The target was damage-inducible protein CinA from Acetobacteraceae, possibly a single domain of it. The site comprised the exposed edge of a β-sheet and the helices and loops beside it.

Target sequence: MRDNDIAVLAGQVLEHFRSLGRRLLTVESCTGGLISAALSDIPGSSDVLEGGFVTYSNVLKRSAVSVPEAVLLQYGAVSLQTAQAMAQGGLLNALDADVAISVTGIAGPDGGSDAKPVGTVCFGLACRTAAPILVQCHFTGDRTNIRSQAVQHALQMLLSI

Starting minibinder, 63 residues: MTDEELVEYLKNFAKKEGIRKSKIFDIGISPKEGLLIDLSSAPDEQVEKFMKFAIEKYRERNQ

In silico complex, binder last:
Amino acid sequence: MRDNDIAVLAGQVLEHFRSLGRRLLTVESCTGGLISAALSDIPGSSDVLEGGFVTYSNVLKRSAVSVPEAVLLQYGAVSLQTAQAMAQGGLLNALDADVAISVTGIAGPDGGSDAKPVGTVCFGLACRTAAPILVQCHFTGDRTNIRSQAVQHALQMLLSI
Amino acid sequence: MTDEELVEYLKNFAKKEGIRKSKIFDIGISPKEGLLIDLSSAPDEQVEKFMKFAIEKYRERNQ
């Protein structure tokens, strides 16, 4: 059921971006490339999908998409501030992309805290000509369920612009 | 419409649509962060429709 929902959403995102004439970049952490995979699974996705970064470690967030070290130290890897920096840094480092979606979160089963429990996921949406959109969610379920919900939510955010 | 007016408009819209306060921790707008929505739980269909509306209204005002 959810995999069918994601495929439908991915197709809708591609058609939406085709109509806008915009290219899309992903910057993924906890989703491990699943957003880009869902999009690329649809034939003809290369019209829209520029590509993506999978910045799983903090070092890679800094080196690949220019996330400032101060942001990681002050707010942590799972924060709206880091999600914003990931999306904006993605656009800085991908010249042909118009829009970037970033995802960073705690898919579990470990890694949560009282302040940021397992299921905490932050999203950034950056465009070159507009201010960012930042969303934090708290998903439930196991690691697979949390990652799947994060993919679905990222695609829904892309359909809203 | 100012940032403060739009935030209040969105909060009133959520209340009018019957979205419980417990589902949305915060809605904010600032030049640095743009539109920020902090949810307290996984969004259900009602909250997703609200988020779509909020993003669309924010983008409309900023055009």
């Amino acid at each position: 059921m959810r995999d069918n929902d994601i495929a439908v959403l991915a197709g809708q995102v591609l058609e939406h971006f085709r109509s806008l004439g915009r290219r899309l970049l992903t910057v993924e952490s906890c989703t491990g490339g699943l957003i880009s995979a869902a999009l690329s699974d649809i034939p003809g996705s290369s019209d829209v999908l520029e590509g993506g970064f999978v910045t799983y470690s903090n070092v890679l967030k800094r080196s690949a998409v220019s996330v400032p070290e101060a942001v990681l130290l002050q707010y942590g890897a799972v924060s709206l501030q880091t999600a914003q920096a990931m999306a904006q840094g993605g656009l800085l480092n991908a010249l042909d992309a118009d829009v970037a979606i970033s995802v960073t979160g705690i898919a579990g089963p470990d890694g949560g805290s009282d302040a940021k429990p397992v299921g905490t996921v932050c999203f950034g949406l950056a465009c070159r000509t507009a201010a960012p959109i930042l969303v934090q969610c708290h998903f439930t379920g196991d690691r697979t369920n949390i990652r799947s919900q994060a993919v679905q939510h990222a695609l829904q955010m892309l359909l809203s612009i | 419409m100012t940032d403060e007016e739009l935030v209040e408009y969105l909060k009133n819209f959520a209340k009018k649509e019957g979205i419980r306060k417990s589902k949305i921790f915060d809605i904010g707008i600032s030049p640095k962060e743009g539109l920020l929505i902090d949810l307290s739980s996984a969004p259900d269909e009602q909250v997703e429709k609200f988020m779509k509306f909020a993003i669309e209204k924010y983008r409309e005002r900023n055009q």

All structures were predicted, and every outcome was computed from them rather than measured.

In the starting model, the binder's second strand and the following loop ran along target residues Pro132 to Phe139, while its second helix reached target residues including His153, Gln156 and Ser160. Each mutant was built on and compared with the reference, meaning the best design so far, initially the starting sequence.

## Ala42Leu

Ala42Leu was far inferior by the score. In the loop after the second strand, Ala42 had shared a backbone hydrogen bond with target His138 and rested against Phe139. The mutant could not be placed confidently, suggesting that this close approach left too little room for leucine.

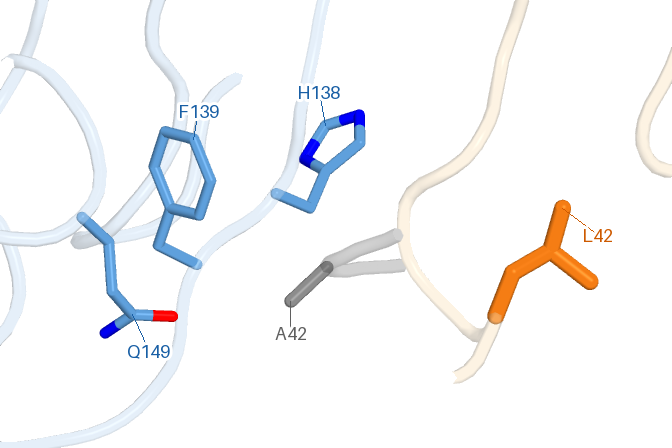
Ala42Leu overlaid on the reference pose, with the old side chain gray, the new one orange, and target His138, Phe139 and Gln149 blue. The close-ups each come from a single predicted structure, whose polar contacts are dashed; a bond that most other predictions lack is treated as absent in the text.

## Leu35Asp/Leu36Met

The score put Leu35Asp/Leu36Met far below the reference. On the second strand, Leu35 had paired with the backbone of target Pro132 and Leu134 and contacted Ile133, while Leu36 met target Leu80. No reliable pose remained. A charge in these nonpolar surroundings was a plausible cause, though neither substitution was isolated.

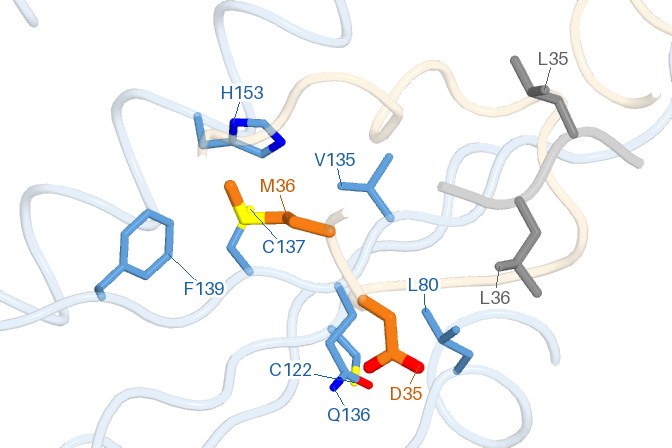
Leu35Asp/Leu36Met overlaid on the reference pose, with target Leu80, Cys122, Val135, Gln136, Cys137, Phe139 and His153.

## Tyr9Phe

Tyr9Phe scored about level with the reference and was not kept. Neither ring at this first-helix position made steady contact with the target, which may explain why the hydroxyl was dispensable. Elsewhere, binder Leu39 lost its backbone hydrogen bond to target His138 without evident cost.

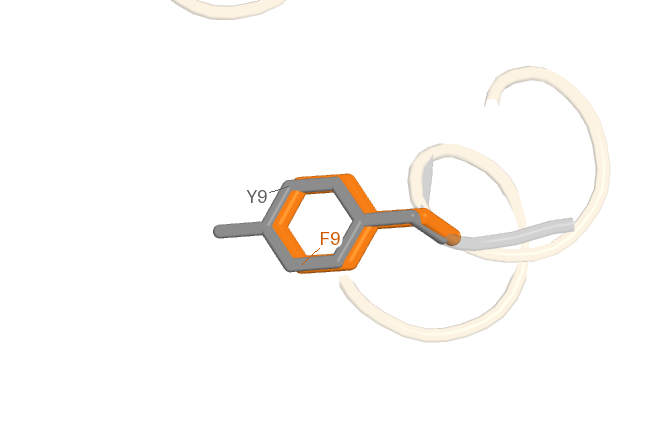
Tyr9Phe, with no target residue near enough to draw.

## Gly34Ile

Gly34Ile proved greatly inferior by the score. Gly34, in the second strand, had only grazed target Ala131 and Pro132, yet replacing it left the binder's placement uncertain. Glycine's small size or backbone freedom may have let the strand settle against the target.

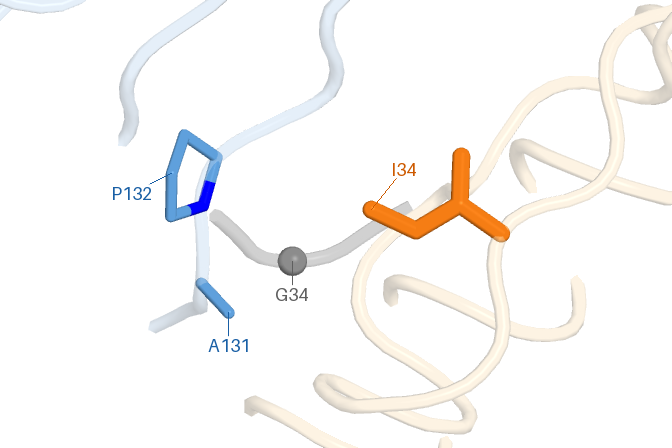
Gly34Ile superimposed on the reference pose, beside target Ala131 and Pro132.

## Lys32Gly

With Lys32Gly, the design was far inferior by the score. Lys32, in the loop before the second strand, had hydrogen-bonded to target Gln84 through its backbone. Glycine could in principle do the same, but no dependable pose emerged, perhaps because the loop became too flexible or needed lysine's polar side chain.

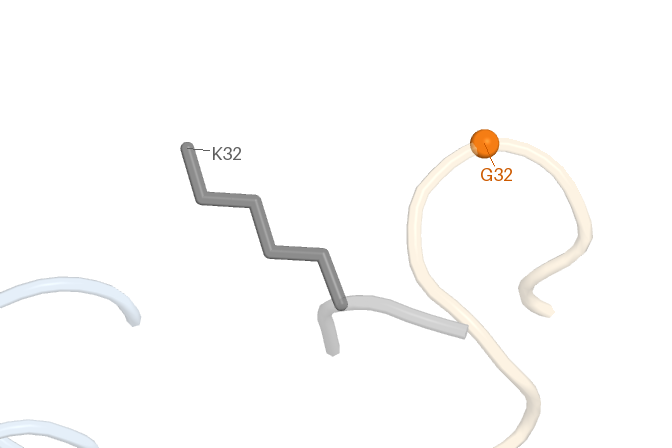
Lys32Gly overlaid on the reference pose, with no target residue within drawing range.

## Ile37Phe/Arg59Glu

Ile37Phe/Arg59Glu scored as much inferior. Ile37 had paired with the backbone of target Leu134 and Gln136, and Arg59, in the second helix, had leaned on target Ile161. The mutant lacked a credible pose. A bulky ring in the strand, the reversed charge, or both could have been responsible.

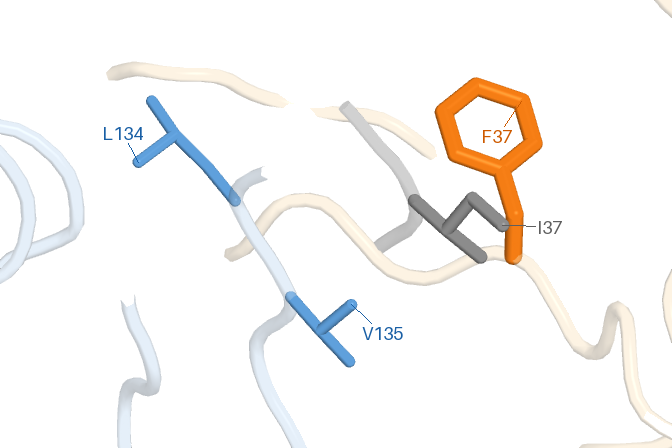
The Ile37Phe substitution with target Leu134 and Val135.

## Ser40Ala/Ile55Glu

By the score, Ser40Ala/Ile55Glu was far inferior. Loop residue Ser40 had merely brushed target His138, whereas Ile55 in the second helix had sat against target Ile133 and Ser160. The complex became uncertain. Putting a carboxylate into a largely nonpolar contact seemed the likelier cause, but the substitutions were not separated.

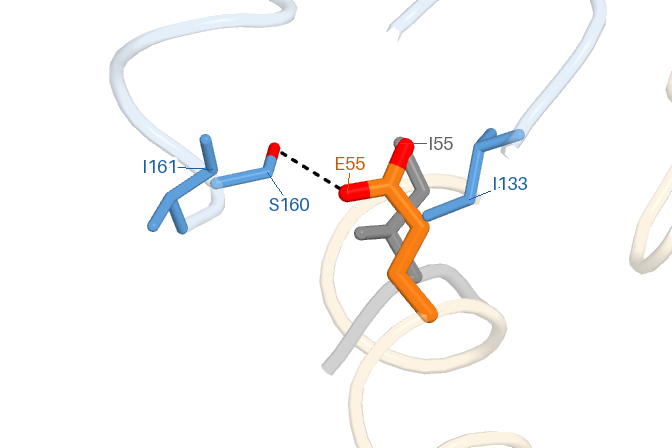
The Ile55Glu substitution with target Ile133, Ser160 and Ile161.

## Arg59Glu

Arg59Glu alone was inferior by the score. Arginine's long side chain had lain against target Ile161, a contact that the shorter, acidic glutamate probably suited less well, and the mutant had no trustworthy pose. The drop was smaller than for Ile37Phe/Arg59Glu, implying that Phe37 had added a penalty in that pair.

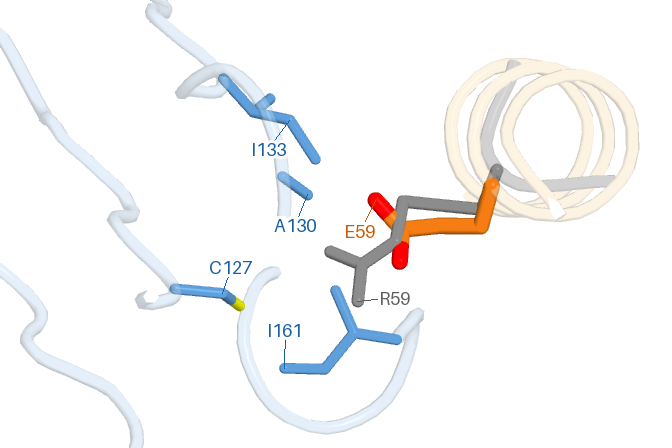
Arg59Glu with target Cys127, Ala130, Ile133 and Ile161.

## Glu48Ser/Tyr58Leu

Glu48Ser/Tyr58Leu came out far inferior by the score. Both positions lay in the second helix, where Glu48 had hydrogen-bonded to target His153 and contacted Gln156, and Tyr58 had skimmed target Ala131 and Pro132. No convincing pose was found. Serine may have been too short to stand in for glutamate, although losing the aromatic ring could also have mattered.

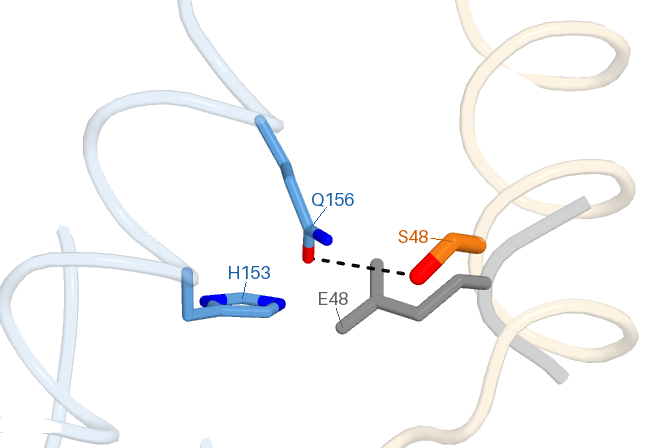
The Glu48Ser substitution with target His153 and Gln156.

## Leu36Val

Leu36Val was far superior by the score and became the reference. Leucine had reached Leu80 on a target helix, while valine rested on Leu134 of the adjoining target strand. β-branched residues favor strand conformations, so valine may have steadied the pairing. The backbone hydrogen bond from binder Leu39 to target His138 disappeared despite the gain.

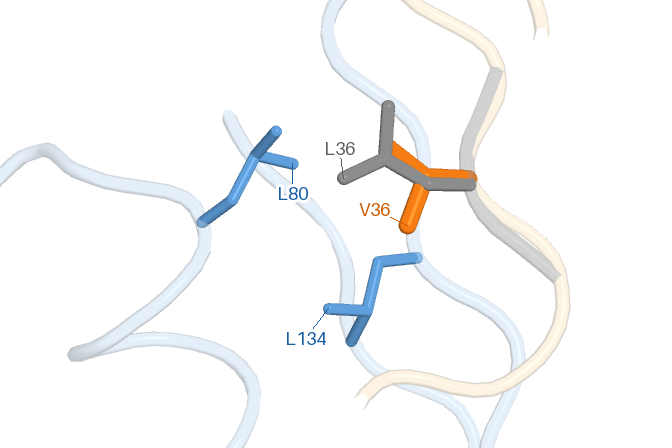
Leu36Val with target Leu80 and Leu134.

## Ser40Arg/Met51Ile

The score rated Ser40Arg/Met51Ile far superior, and both substitutions joined Val36 in the reference. Arg40, like serine, only brushed target His138. In the second helix, Met51 had pressed against target Val135 and His153, which Ile51 touched only lightly. These contacts did not explain the gain, and neither substitution could be credited alone.

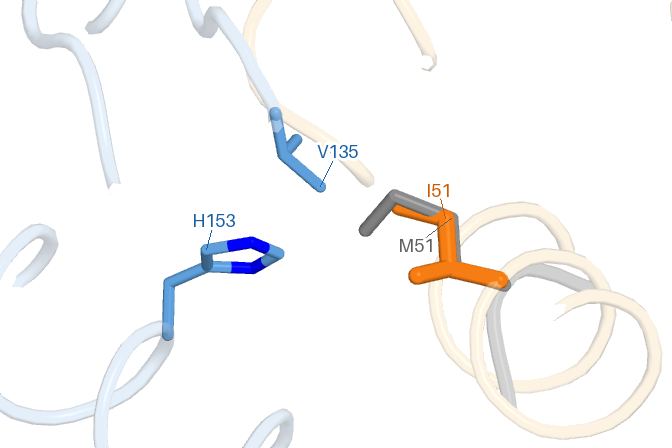
The Met51Ile substitution with target Val135 and His153.

## Lys32Leu

Lys32Leu was greatly inferior to the new reference by the score. The loop's backbone hydrogen bond to target Gln84 survived, so the contacts offered no explanation. Together with the glycine mutant, this suggested that lysine's charge or polarity mattered in its own right.

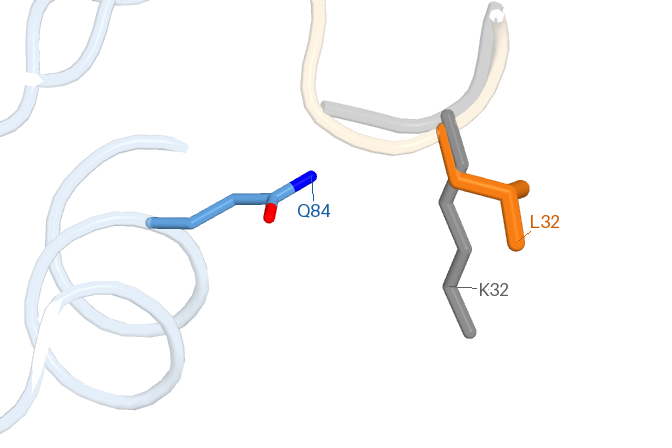
Lys32Leu with target Gln84.

## Arg20Asp

Arg20Asp was superior by the score and was carried forward. Neither residue at this loop position made a lasting contact with the target. The charge reversal may have acted on the binder's own fold or overall electrostatics, but no interface contact accounted for it.

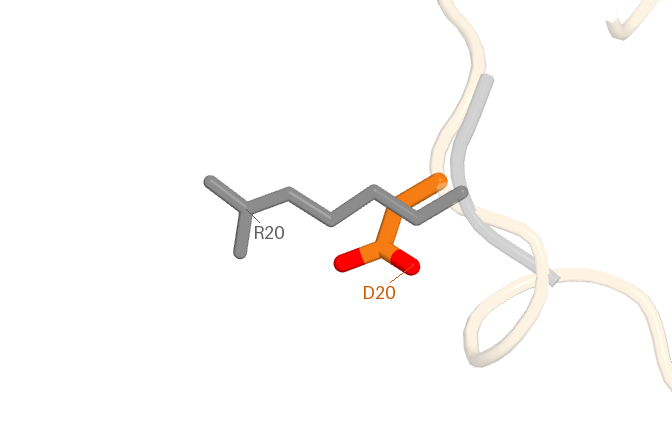
Arg20Asp, with no target residue close enough to show.

## Glu48Asp

Glu48Asp gave a far inferior score. Glu48 had hydrogen-bonded to target His153 and lain against Gln156, and with aspartate the binder could not be positioned reliably. Because the charge was retained and only a methylene removed, reach appeared important, consistent with the earlier mutant containing Ser48.

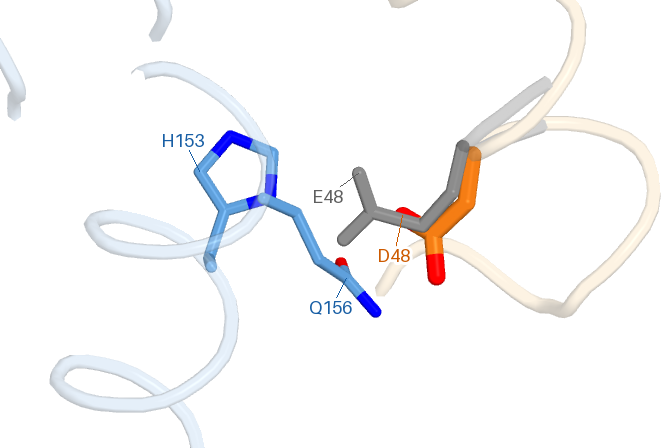
Glu48Asp with target His153 and Gln156.

## Gly34Val/Lys52Thr

Gly34Val/Lys52Thr was much inferior by the score. Val34 made fuller contact than glycine, meeting target Pro132 and Leu134, and binder Tyr58 gained target Ile133. However, binder Lys32 and Leu35 lost their hydrogen bonds to target Gln84 and Pro132, respectively, and binder Glu33 left target Leu134.

In the second helix, Thr52 still touched target Ser160 but lacked lysine's hydrogen bond to the backbone of target Leu159. Valine may have wedged the start of the strand away, though either substitution could have contributed.

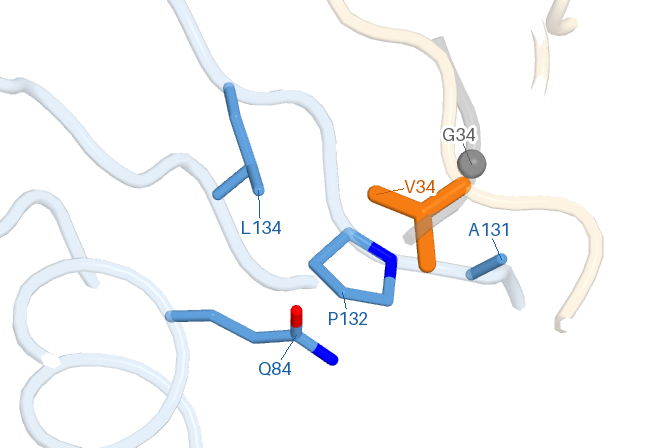
The Gly34Val substitution with target Gln84, Ala131, Pro132 and Leu134.

## Leu35Phe

By the score, Leu35Phe was inferior. Phenylalanine preserved the backbone pairing with target Pro132 and Leu134 and the contact with Ile133, but binder Tyr58 no longer rested on target Ala131. The ring suited the nonpolar setting, yet its bulk may have disturbed neighboring side chains.

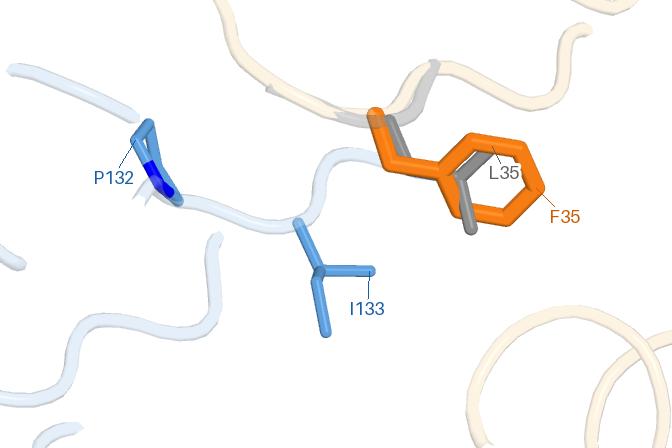
Leu35Phe with target Pro132 and Ile133.

## Ile55Phe

Ile55Phe also scored as inferior. The ring kept target Ile133 and Ser160 and reached Val135 and Met157. Binder Tyr58 gained contact with target Ile133, and binder Arg59 a hydrogen bond to the target's Ser160 backbone. Against these additions, binder Lys52 lost its bond to target Leu159, so the larger residue may have shifted the helix unfavorably.

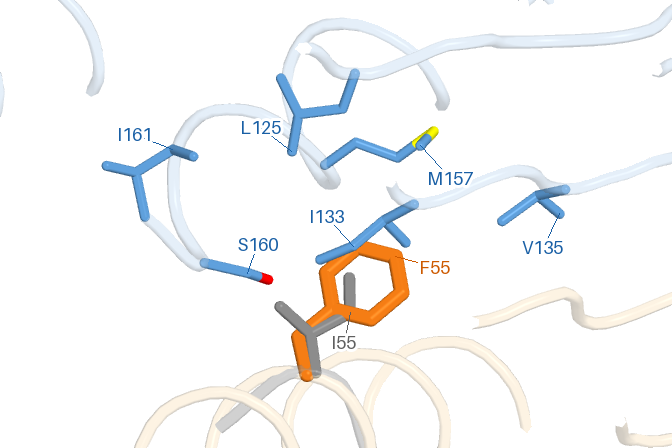
Ile55Phe with target Leu125, Ile133, Val135, Met157, Ser160 and Ile161.

## Lys52Asp

Lys52Asp was far inferior by the score. Lysine had bonded to the backbone of target Leu159 and contacted Ser160. The mutant adopted a different pose, with Asp52 just grazing target Ala115. Exposed carbonyls at a helix's C-terminal end generally favor a positive hydrogen-bond donor, a role that probably neither aspartate nor the short, neutral threonine could fill.

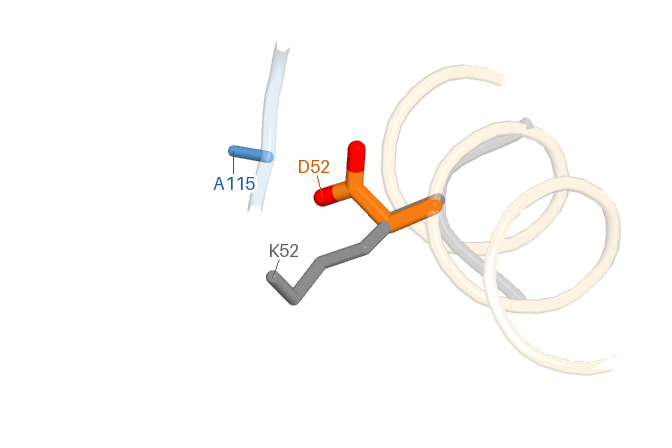
Lys52Asp with target Ala115, the reference binder overlaid on the mutant's pose.

## Lys32Ile/Gly34Glu

The score placed Lys32Ile/Gly34Glu far below the reference. Lys32 had provided the backbone bond to target Gln84, and Gly34 had lain just beside target Ala131 and Pro132. The mutant's pose was unreliable. The effects could not be separated, but the result agreed with earlier losses on replacing either residue.

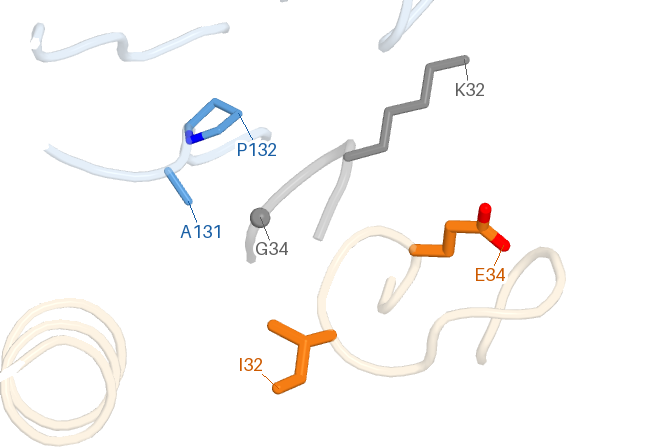
Lys32Ile/Gly34Glu overlaid on the reference pose, with target Ala131 and Pro132.

## The resulting design

The best design carried Arg20Asp/Leu36Val/Ser40Arg/Met51Ile. It was far superior to the start by the score, and its interface was predicted with confidence.

Final sequence: MTDEELVEYLKNFAKKEGIDKSKIFDIGISPKEGLVIDLRSAPDEQVEKFIKFAIEKYRERNQ

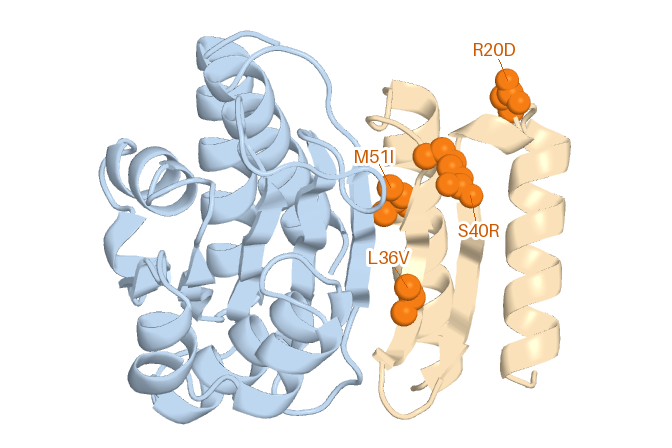
The whole final complex, with the target pale blue, the binder pale orange, and side chains differing from the start as orange spheres.

## What the predictions favored

The predictions favored a binder that extended the target's sheet. Binder Leu35, Ile37, Leu39, Ser41 and Ala42 formed backbone hydrogen bonds along target Pro132, Leu134, Gln136 and His138. This stretch did best with aliphatic side chains at 35 and 37, β-branched valine at 36, and very small residues at 34 and 42. Just before it, binder Lys32 and Glu33 bonded to target Gln84 and Gln81, respectively, and lysine outscored every replacement tried.

On the second helix, the models favored a long acidic residue at 48 for target His153, lysine at 52 for the target's Leu159 backbone, isoleucine at 55 against target Ile133 and Ser160, and arginine at 59 against target Ile161. Binder Ile51 rested on target Val135 in the final model, but was supported only jointly with Arg40. Asp20 was favored without any steady target contact.

The predictions argued against enlarging binder positions 34 or 42, placing phenylalanine at 35, 55 or probably 37, shortening 48, and introducing acids at 52, 59 or probably 35 and 55. Extra contacts did not improve predicted binding in the mutants that enlarged 34 or 55, where existing hydrogen bonds were lost.